Sequence edits in a minibinder against a CopZ zinc binding domain-containing protein

The target is a CopZ zinc binding domain-containing protein from Desulfobacterales, possibly a single domain of it. The site lies mainly toward its C-terminus, where a strand leads into a helix. The binder has 69 residues.

Target sequence: MTHQIEVIVKCPNCGKSLMNPSVQVDNLPSIELEAVIENKKGRIYLSQIYGSYNKVFEGVDDIPDAVVQCACPFCHDLLPIVKTCTCKAPVASVNLALGGSVNFCTRNGCKGHSLEFENSDDAFKLFLDRDESRYL

Starting binder sequence: GPRLLKEPTTFHKPKRIVIERVGDDLRVEVENEKGVEEVTVTDPDAYVVIERVGEDVAEIYFYRDDDNQ

Co-folded model of the target and the binder:
Amino acid sequence: MTHQIEVIVKCPNCGKSLMNPSVQVDNLPSIELEAVIENKKGRIYLSQIYGSYNKVFEGVDDIPDAVVQCACPFCHDLLPIVKTCTCKAPVASVNLALGGSVNFCTRNGCKGHSLEFENSDDAFKLFLDRDESRYL
Amino acid sequence: GPRLLKEPTTFHKPKRIVIERVGDDLRVEVENEKGVEEVTVTDPDAYVVIERVGEDVAEIYFYRDDDNQ
């Protein structure tokens, strides 16, 4: 069995859901963001599966190693930058709907990412929603 | 099927939990009242499971799937 952590995320600035069921990645609703890559504007759609690196680019090119400037498609604010990745690119953040955050490196092709919970109860909620009853 | 990569790690009264992938390293950081503890495995295909094993007790498992090797 493989891990299947499906995240539901919201804009940290305006609080609106970033999930888009009309554009699917990994056969699930995607995380939709506005993207600027090398001064061209478009959309990027990330997987709901934490640890999946699958993504779709729309209106911008999939340029290896380019830094993607990410923003909310509803309020148009840039996502907060929470740290610098070991690859030297900014790490952006979105809020988990259940509590906590998902952080991801904005360099296209970099695998840097993290889940962050401010308390353990939020983590337990996410892992319990993985159908843990199947193992009992 | 799933193969356990190291002995499970038990954390008491966890507060902040961070799961972070940096290259081939998968790191779990747990903050409690005594400070910050961390555990890491180096495996690009590893994943983490967190289980509640007591009222304020978490247990961290690192697995990988070997069925395709």

All structures are computed, and each edit's effect is inferred from a predicted interface rather than measured. Each mutant is compared with the reference, the best design up to that point.

1. A58L enlarges a binder strand residue whose contacts are unknown, because the starting design has no reliable placement on the target. The predicted verdict is a loss. The mutant cannot be placed reliably either, so no structural reason can be given.

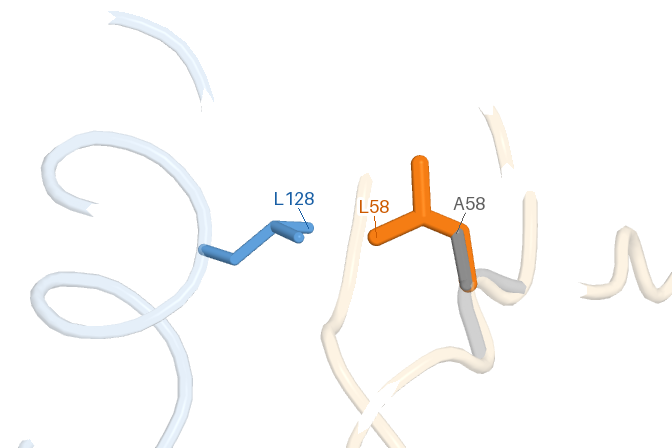
A58L near target Leu128, with the old binder laid onto the new pose, the old side chain gray, the new one orange and target residues blue. Throughout, dashed lines are the polar contacts of just the one model drawn; the text follows the consensus of the predictions, so the two can differ.

2. R3K exchanges one positive side chain for another in the still unplaced binder's first strand. It is a predicted gain for binding and becomes the reference. The complex now has a credible pose, but binder Lys3 makes no steady target contact, leaving the gain unexplained.

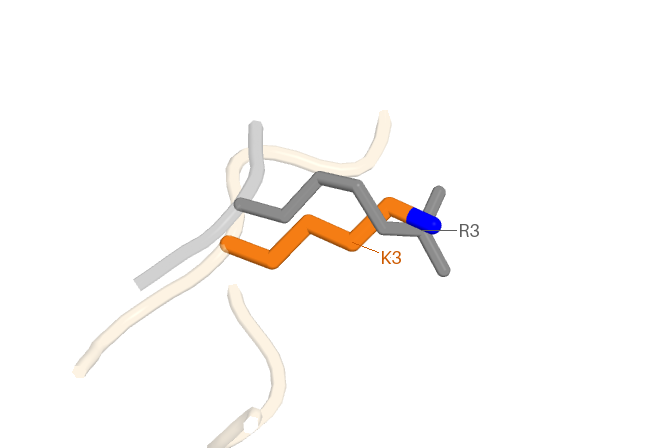
R3K, with no target residue close enough to draw.

3. I19L alters the binder's third strand, where Ile19 packs against target Leu115 and Phe127 and forms backbone hydrogen bonds with target Leu115 and Tyr50. The predicted effect on binding is strongly negative. The pose becomes uncertain. Since leucine is equally hydrophobic, isoleucine's shape and its preference for strands probably matter.

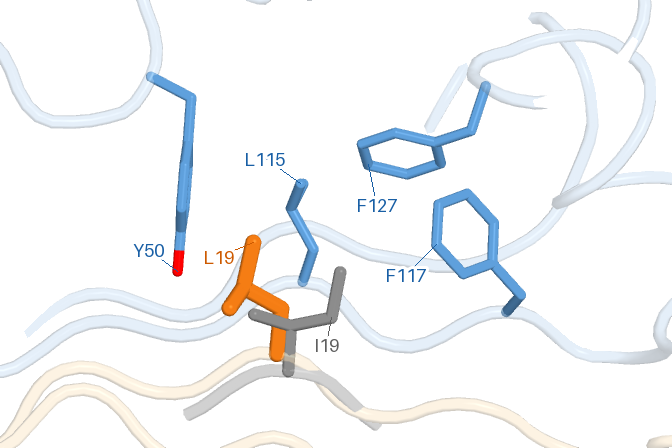
I19L with target Tyr50, Leu115, Phe117 and Phe127.

4. I17W enlarges binder Ile17, which pairs its backbone with target Phe117 and rests against target Ser120. With I17W in place, the binder is predicted to roughly match the reference, which stays. Tryptophan keeps the pairing, packs against target Phe117 and Ala123, and hydrogen-bonds to Ser120. Nearby, binder Lys15 gains a backbone bond to target Asn119, while binder Pro14 loses its packing against Ser120. These changes may offset one another.

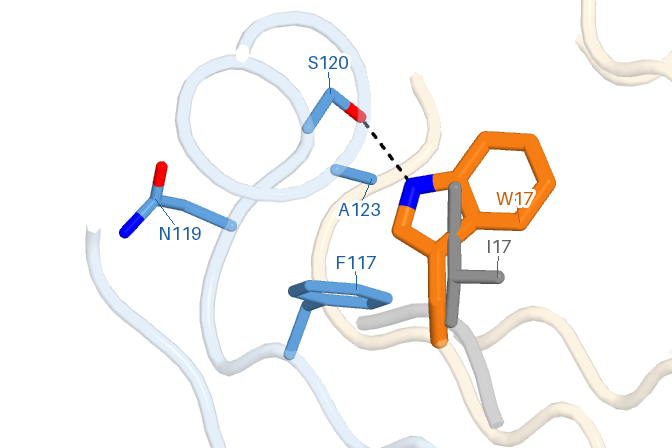
I17W with target Phe117, Asn119, Ser120 and Ala123.

5. P14Y+E55M changes two binder loop residues. Pro14 touches target Ser120 and hydrogen-bonds to it through the backbone, whereas Glu55 has no steady contact. The predicted verdict is a loss. No dependable pose remains. Proline's rigidity may help shape the loop, but the two edits cannot be separated.

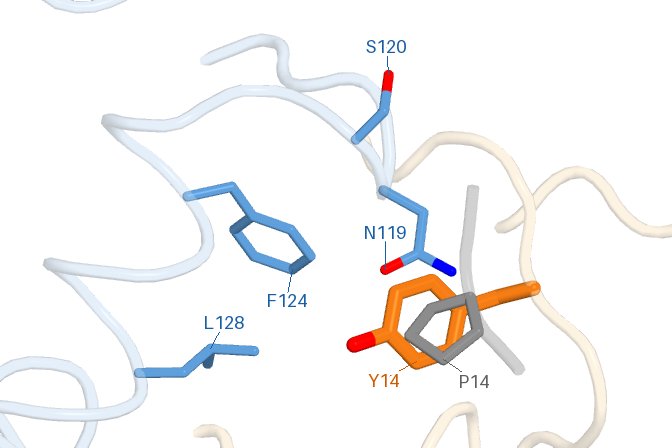
P14Y with target Asn119, Ser120, Phe124 and Leu128.

6. K15H replaces binder Lys15, whose backbone bonds to that of target Ser120. It is a predicted loss for binding. The placement becomes unreliable, which the contacts do not explain, as histidine offers the same backbone groups.

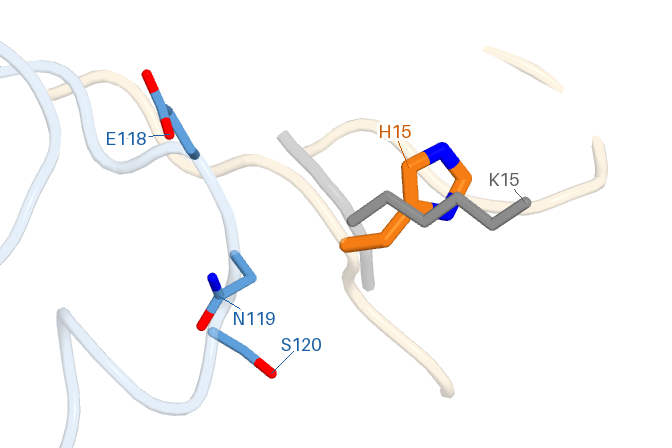
K15H with target Glu118, Asn119 and Ser120.

7. R21Y+I50R alters two binder strands. Arg21 pairs with and packs against target His113, while Ile50 lies against target Phe124 and Phe127. The predicted effect is strongly negative. The pose is no longer dependable. A charge on this aromatic patch is a plausible cause, although the tyrosine may also contribute.

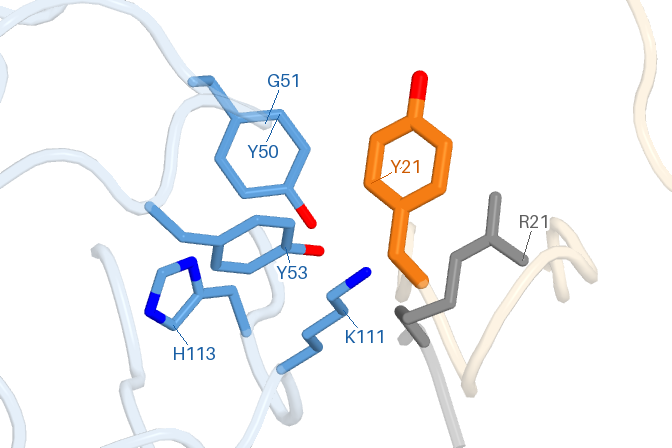
R21Y with target Tyr50, Tyr53, Lys111 and His113.

8. R21T shortens binder Arg21, the partner of target His113, and removes its charge. The mutant is predicted to bind about as well as the reference, which stays. Threonine keeps both the backbone bond and the packing, although binder Val22 loses contact with target Thr86. Arginine's charge therefore seems dispensable here.

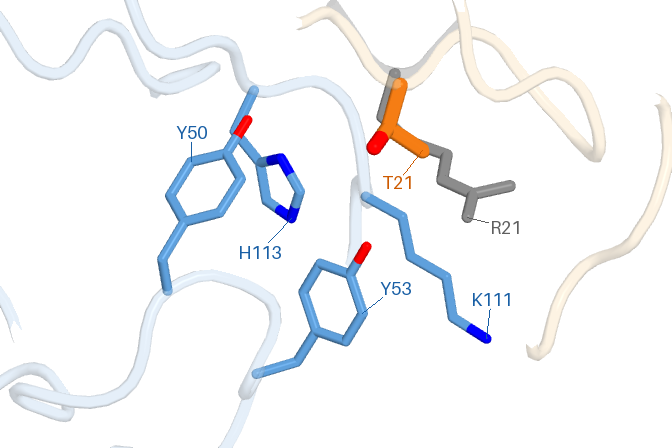
R21T with target Tyr50, Tyr53, Lys111 and His113.

9. H12D puts a negative charge in the binder's second strand, where His12 has no steady target contact. The predicted verdict is a gain, and the edit is carried forward. Aspartate makes no steady contact either, so any benefit is presumably indirect.

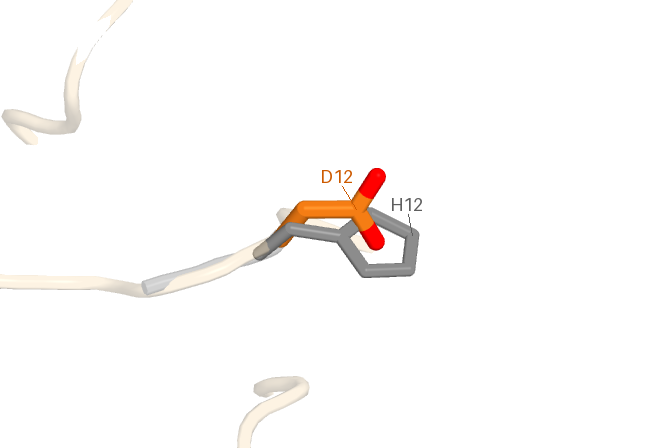
H12D, with no target residue close enough to draw.

10. E51D shortens binder Glu51, a sixth-strand residue that just brushes target Phe124. It is a predicted gain for binding and joins the reference. Aspartate grazes target Leu128 as well as Phe124. The shorter acid may fit better beside the helix, though such light contacts are weak evidence.

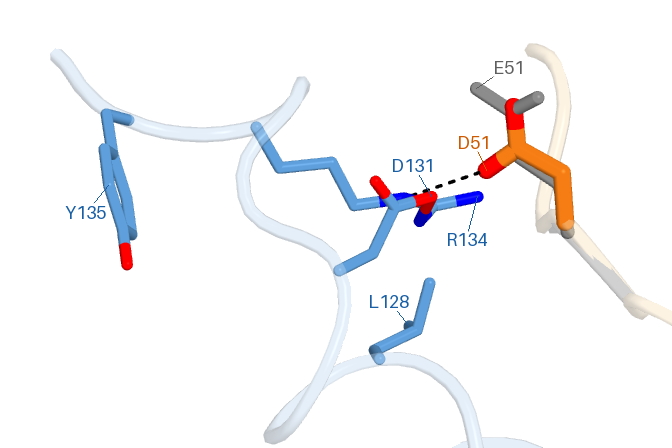
E51D with target Leu128, Asp131, Arg134 and Tyr135.

11. I17V removes one carbon from binder Ile17, which pairs with target Phe117 and touches Ser120. The predicted effect is strongly negative. The binder loses its reliable pose. Since tryptophan was tolerated, this position may require a minimum of bulk.

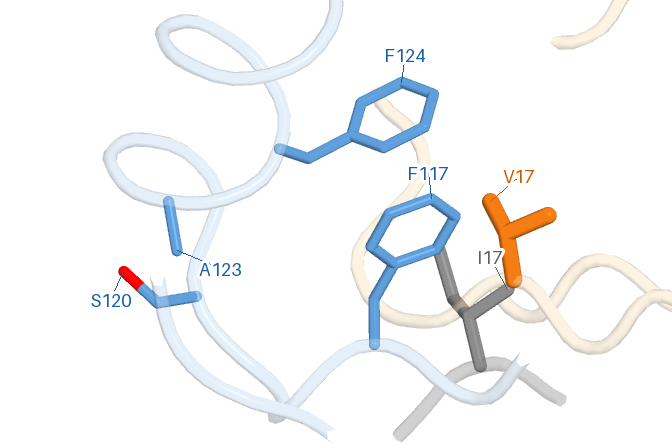
I17V with target Phe117, Ser120, Ala123 and Phe124.

12. R16W replaces binder Arg16, which packs against target Glu116 and Glu118 and forms salt bridges with both. The mutant is predicted to fall far below the reference. Tryptophan still touches both glutamates and hydrogen-bonds to Glu116, but the salt bridges are gone. This acidic pair evidently favors a positive partner.

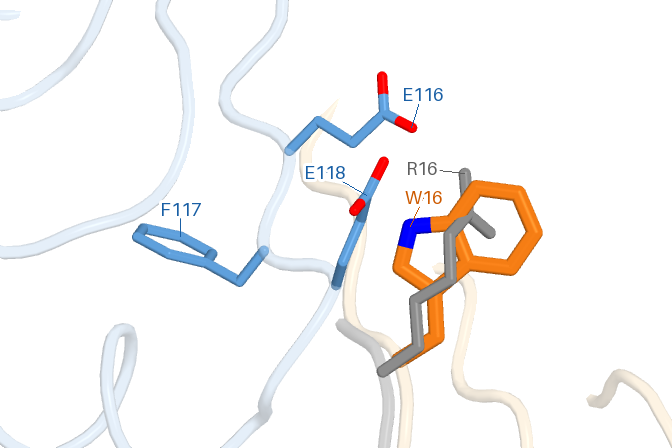
R16W with target Glu116, Phe117 and Glu118.

13. D51T removes the charge from binder Asp51, which lightly touches target Phe124 and Leu128. The predicted verdict is a large loss. No trustworthy pose results. Both acids supported one, so negative charge may matter, although no salt bridge is seen to account for it.

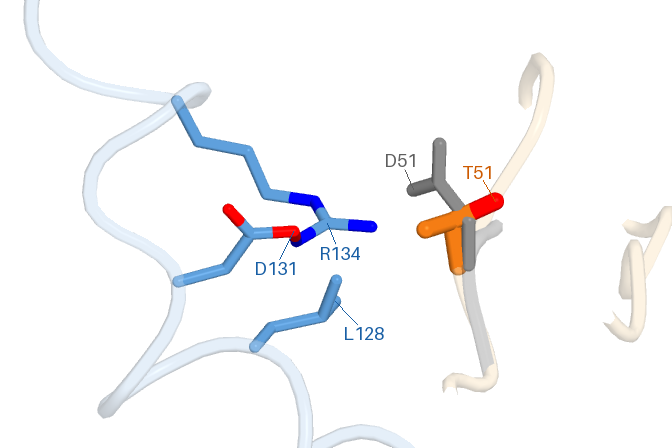
D51T laid onto the earlier design's pose, with target Leu128, Asp131 and Arg134.

14. V18A trims binder Val18, which rests against target Glu116. It is a large predicted loss for binding. The placement becomes uncertain. Alanine offers less packing surface and favors strands less than valine, and either could weaken the pairing.

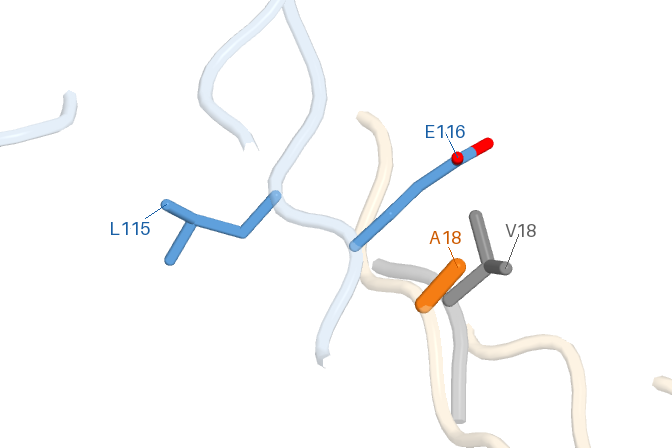
V18A with target Leu115 and Glu116.

15. V49A+D67E changes binder Val49, which grazes target Phe127 and Arg130, and binder Asp67, a loop residue without steady contacts. The predicted effect is positive, and both edits enter the reference. Ala49 brushes only Phe127, while Glu67 still has no steady partner. The contacts offer no clear explanation, and neither edit can be credited alone.

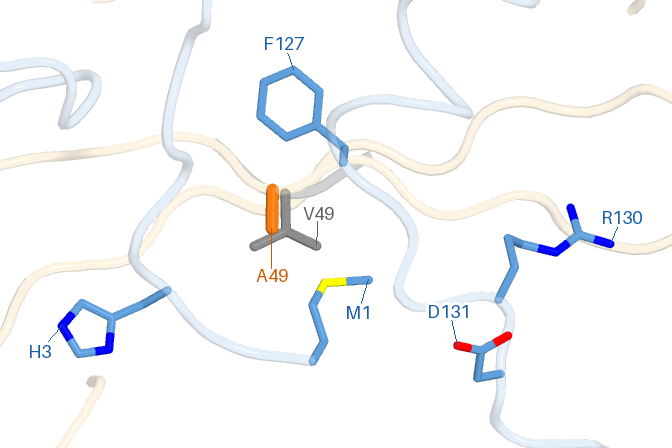
V49A with target Met1, His3, Phe127, Arg130 and Asp131.

16. R16W is now made in the updated reference, where binder Arg16 still bridges target Glu116 and Glu118. The mutant is predicted to underperform the reference. Tryptophan packs against both glutamates and target Phe117, but this apparently fails to make up for the missing charge.

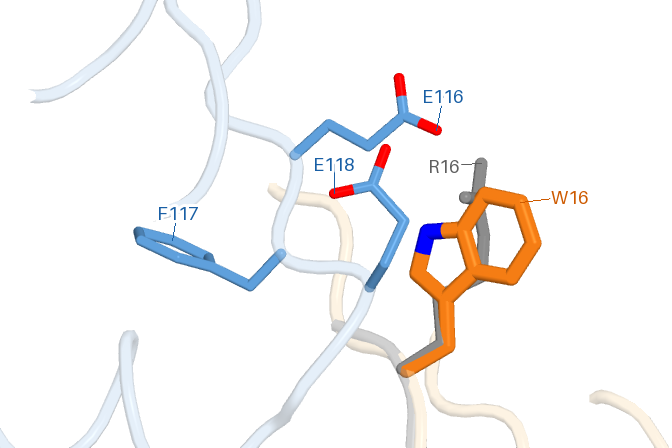
R16W with target Glu116, Phe117 and Glu118.

17. V48R places a long, charged side chain where binder Val48 just reaches target Phe127. The predicted verdict is a large loss. Arginine packs against target Ile5 and Phe127, and the pose shifts. Binder Pro14 and Lys15 lose their hold on target Ser120, Lys15 bonds to target Asn119 instead, and binder Ile17 gains packing against target Phe124 and Phe127. Arginine probably suits this hydrophobic spot poorly and displaces the binder.

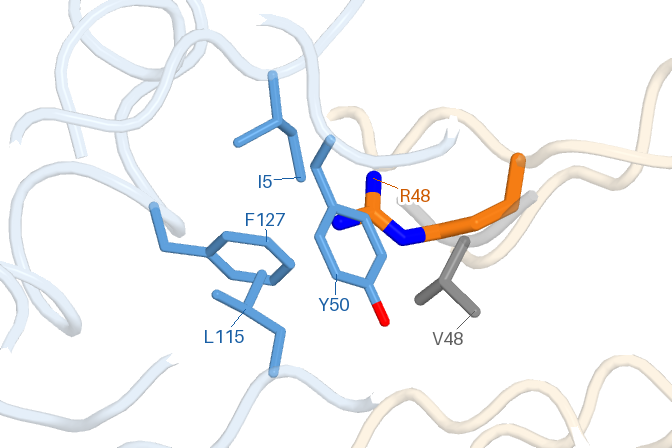
V48R with target Ile5, Tyr50, Leu115 and Phe127.

18. I17S+E20Q changes binder Ile17, which contacts target Phe117 and Ser120, and binder Glu20, which forms a salt bridge with target Lys83 and touches Ser114. The combination is a large predicted loss for binding. The pose becomes unreliable. A small serine at 17 fits the valine result, but glutamine cannot form the salt bridge, so either edit may be responsible.

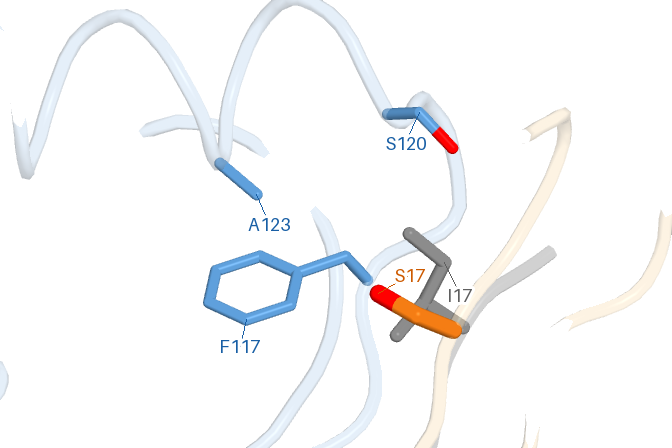
I17S with target Phe117, Ser120 and Ala123.

The best design is mutant 15, carrying R3K+H12D+V49A+E51D+D67E. It has a confidently modelled interface and is predicted to bind far better than the start.

Final binder sequence: GPKLLKEPTTFDKPKRIVIERVGDDLRVEVENEKGVEEVTVTDPDAYVAIDRVGEDVAEIYFYRDDENQ

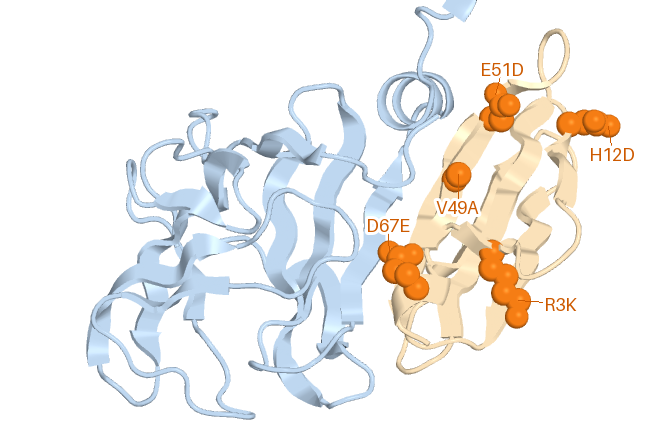
The final complex, with the target pale blue, the binder pale orange and side chains that differ from the start as orange spheres.

The predictions favor a binder strand that pairs backbones with the target, joining binder Lys15, Ile17, Ile19 and Arg21 to target Ser120, Phe117, Leu115 and His113, respectively. Along the binder strand, they favor lysine over histidine at 15, a positive charge at 16 for the two target glutamates, a hydrophobic residue at least as large as isoleucine at 17, valine at 18 and isoleucine at 19. Position 21 accepts threonine.

The target helix is met by nonpolar side chains: binder Pro14, Ile50 and Ala58 cover Phe124, while binder Ile19 and Ile50 cover Phe127. Binder Glu20 and Arg52 add salt bridges to target Lys83 and Asp121, though neither was tested alone. At the margin, aspartate is favored at binder position 51.

The changes to avoid, by these predictions, are shrinking binder residue 17 or 18, removing the charge at 16 or 51, and pushing arginine toward target Phe127. The favored edits all lie at the edge of the interface or outside it and leave the paired strand intact.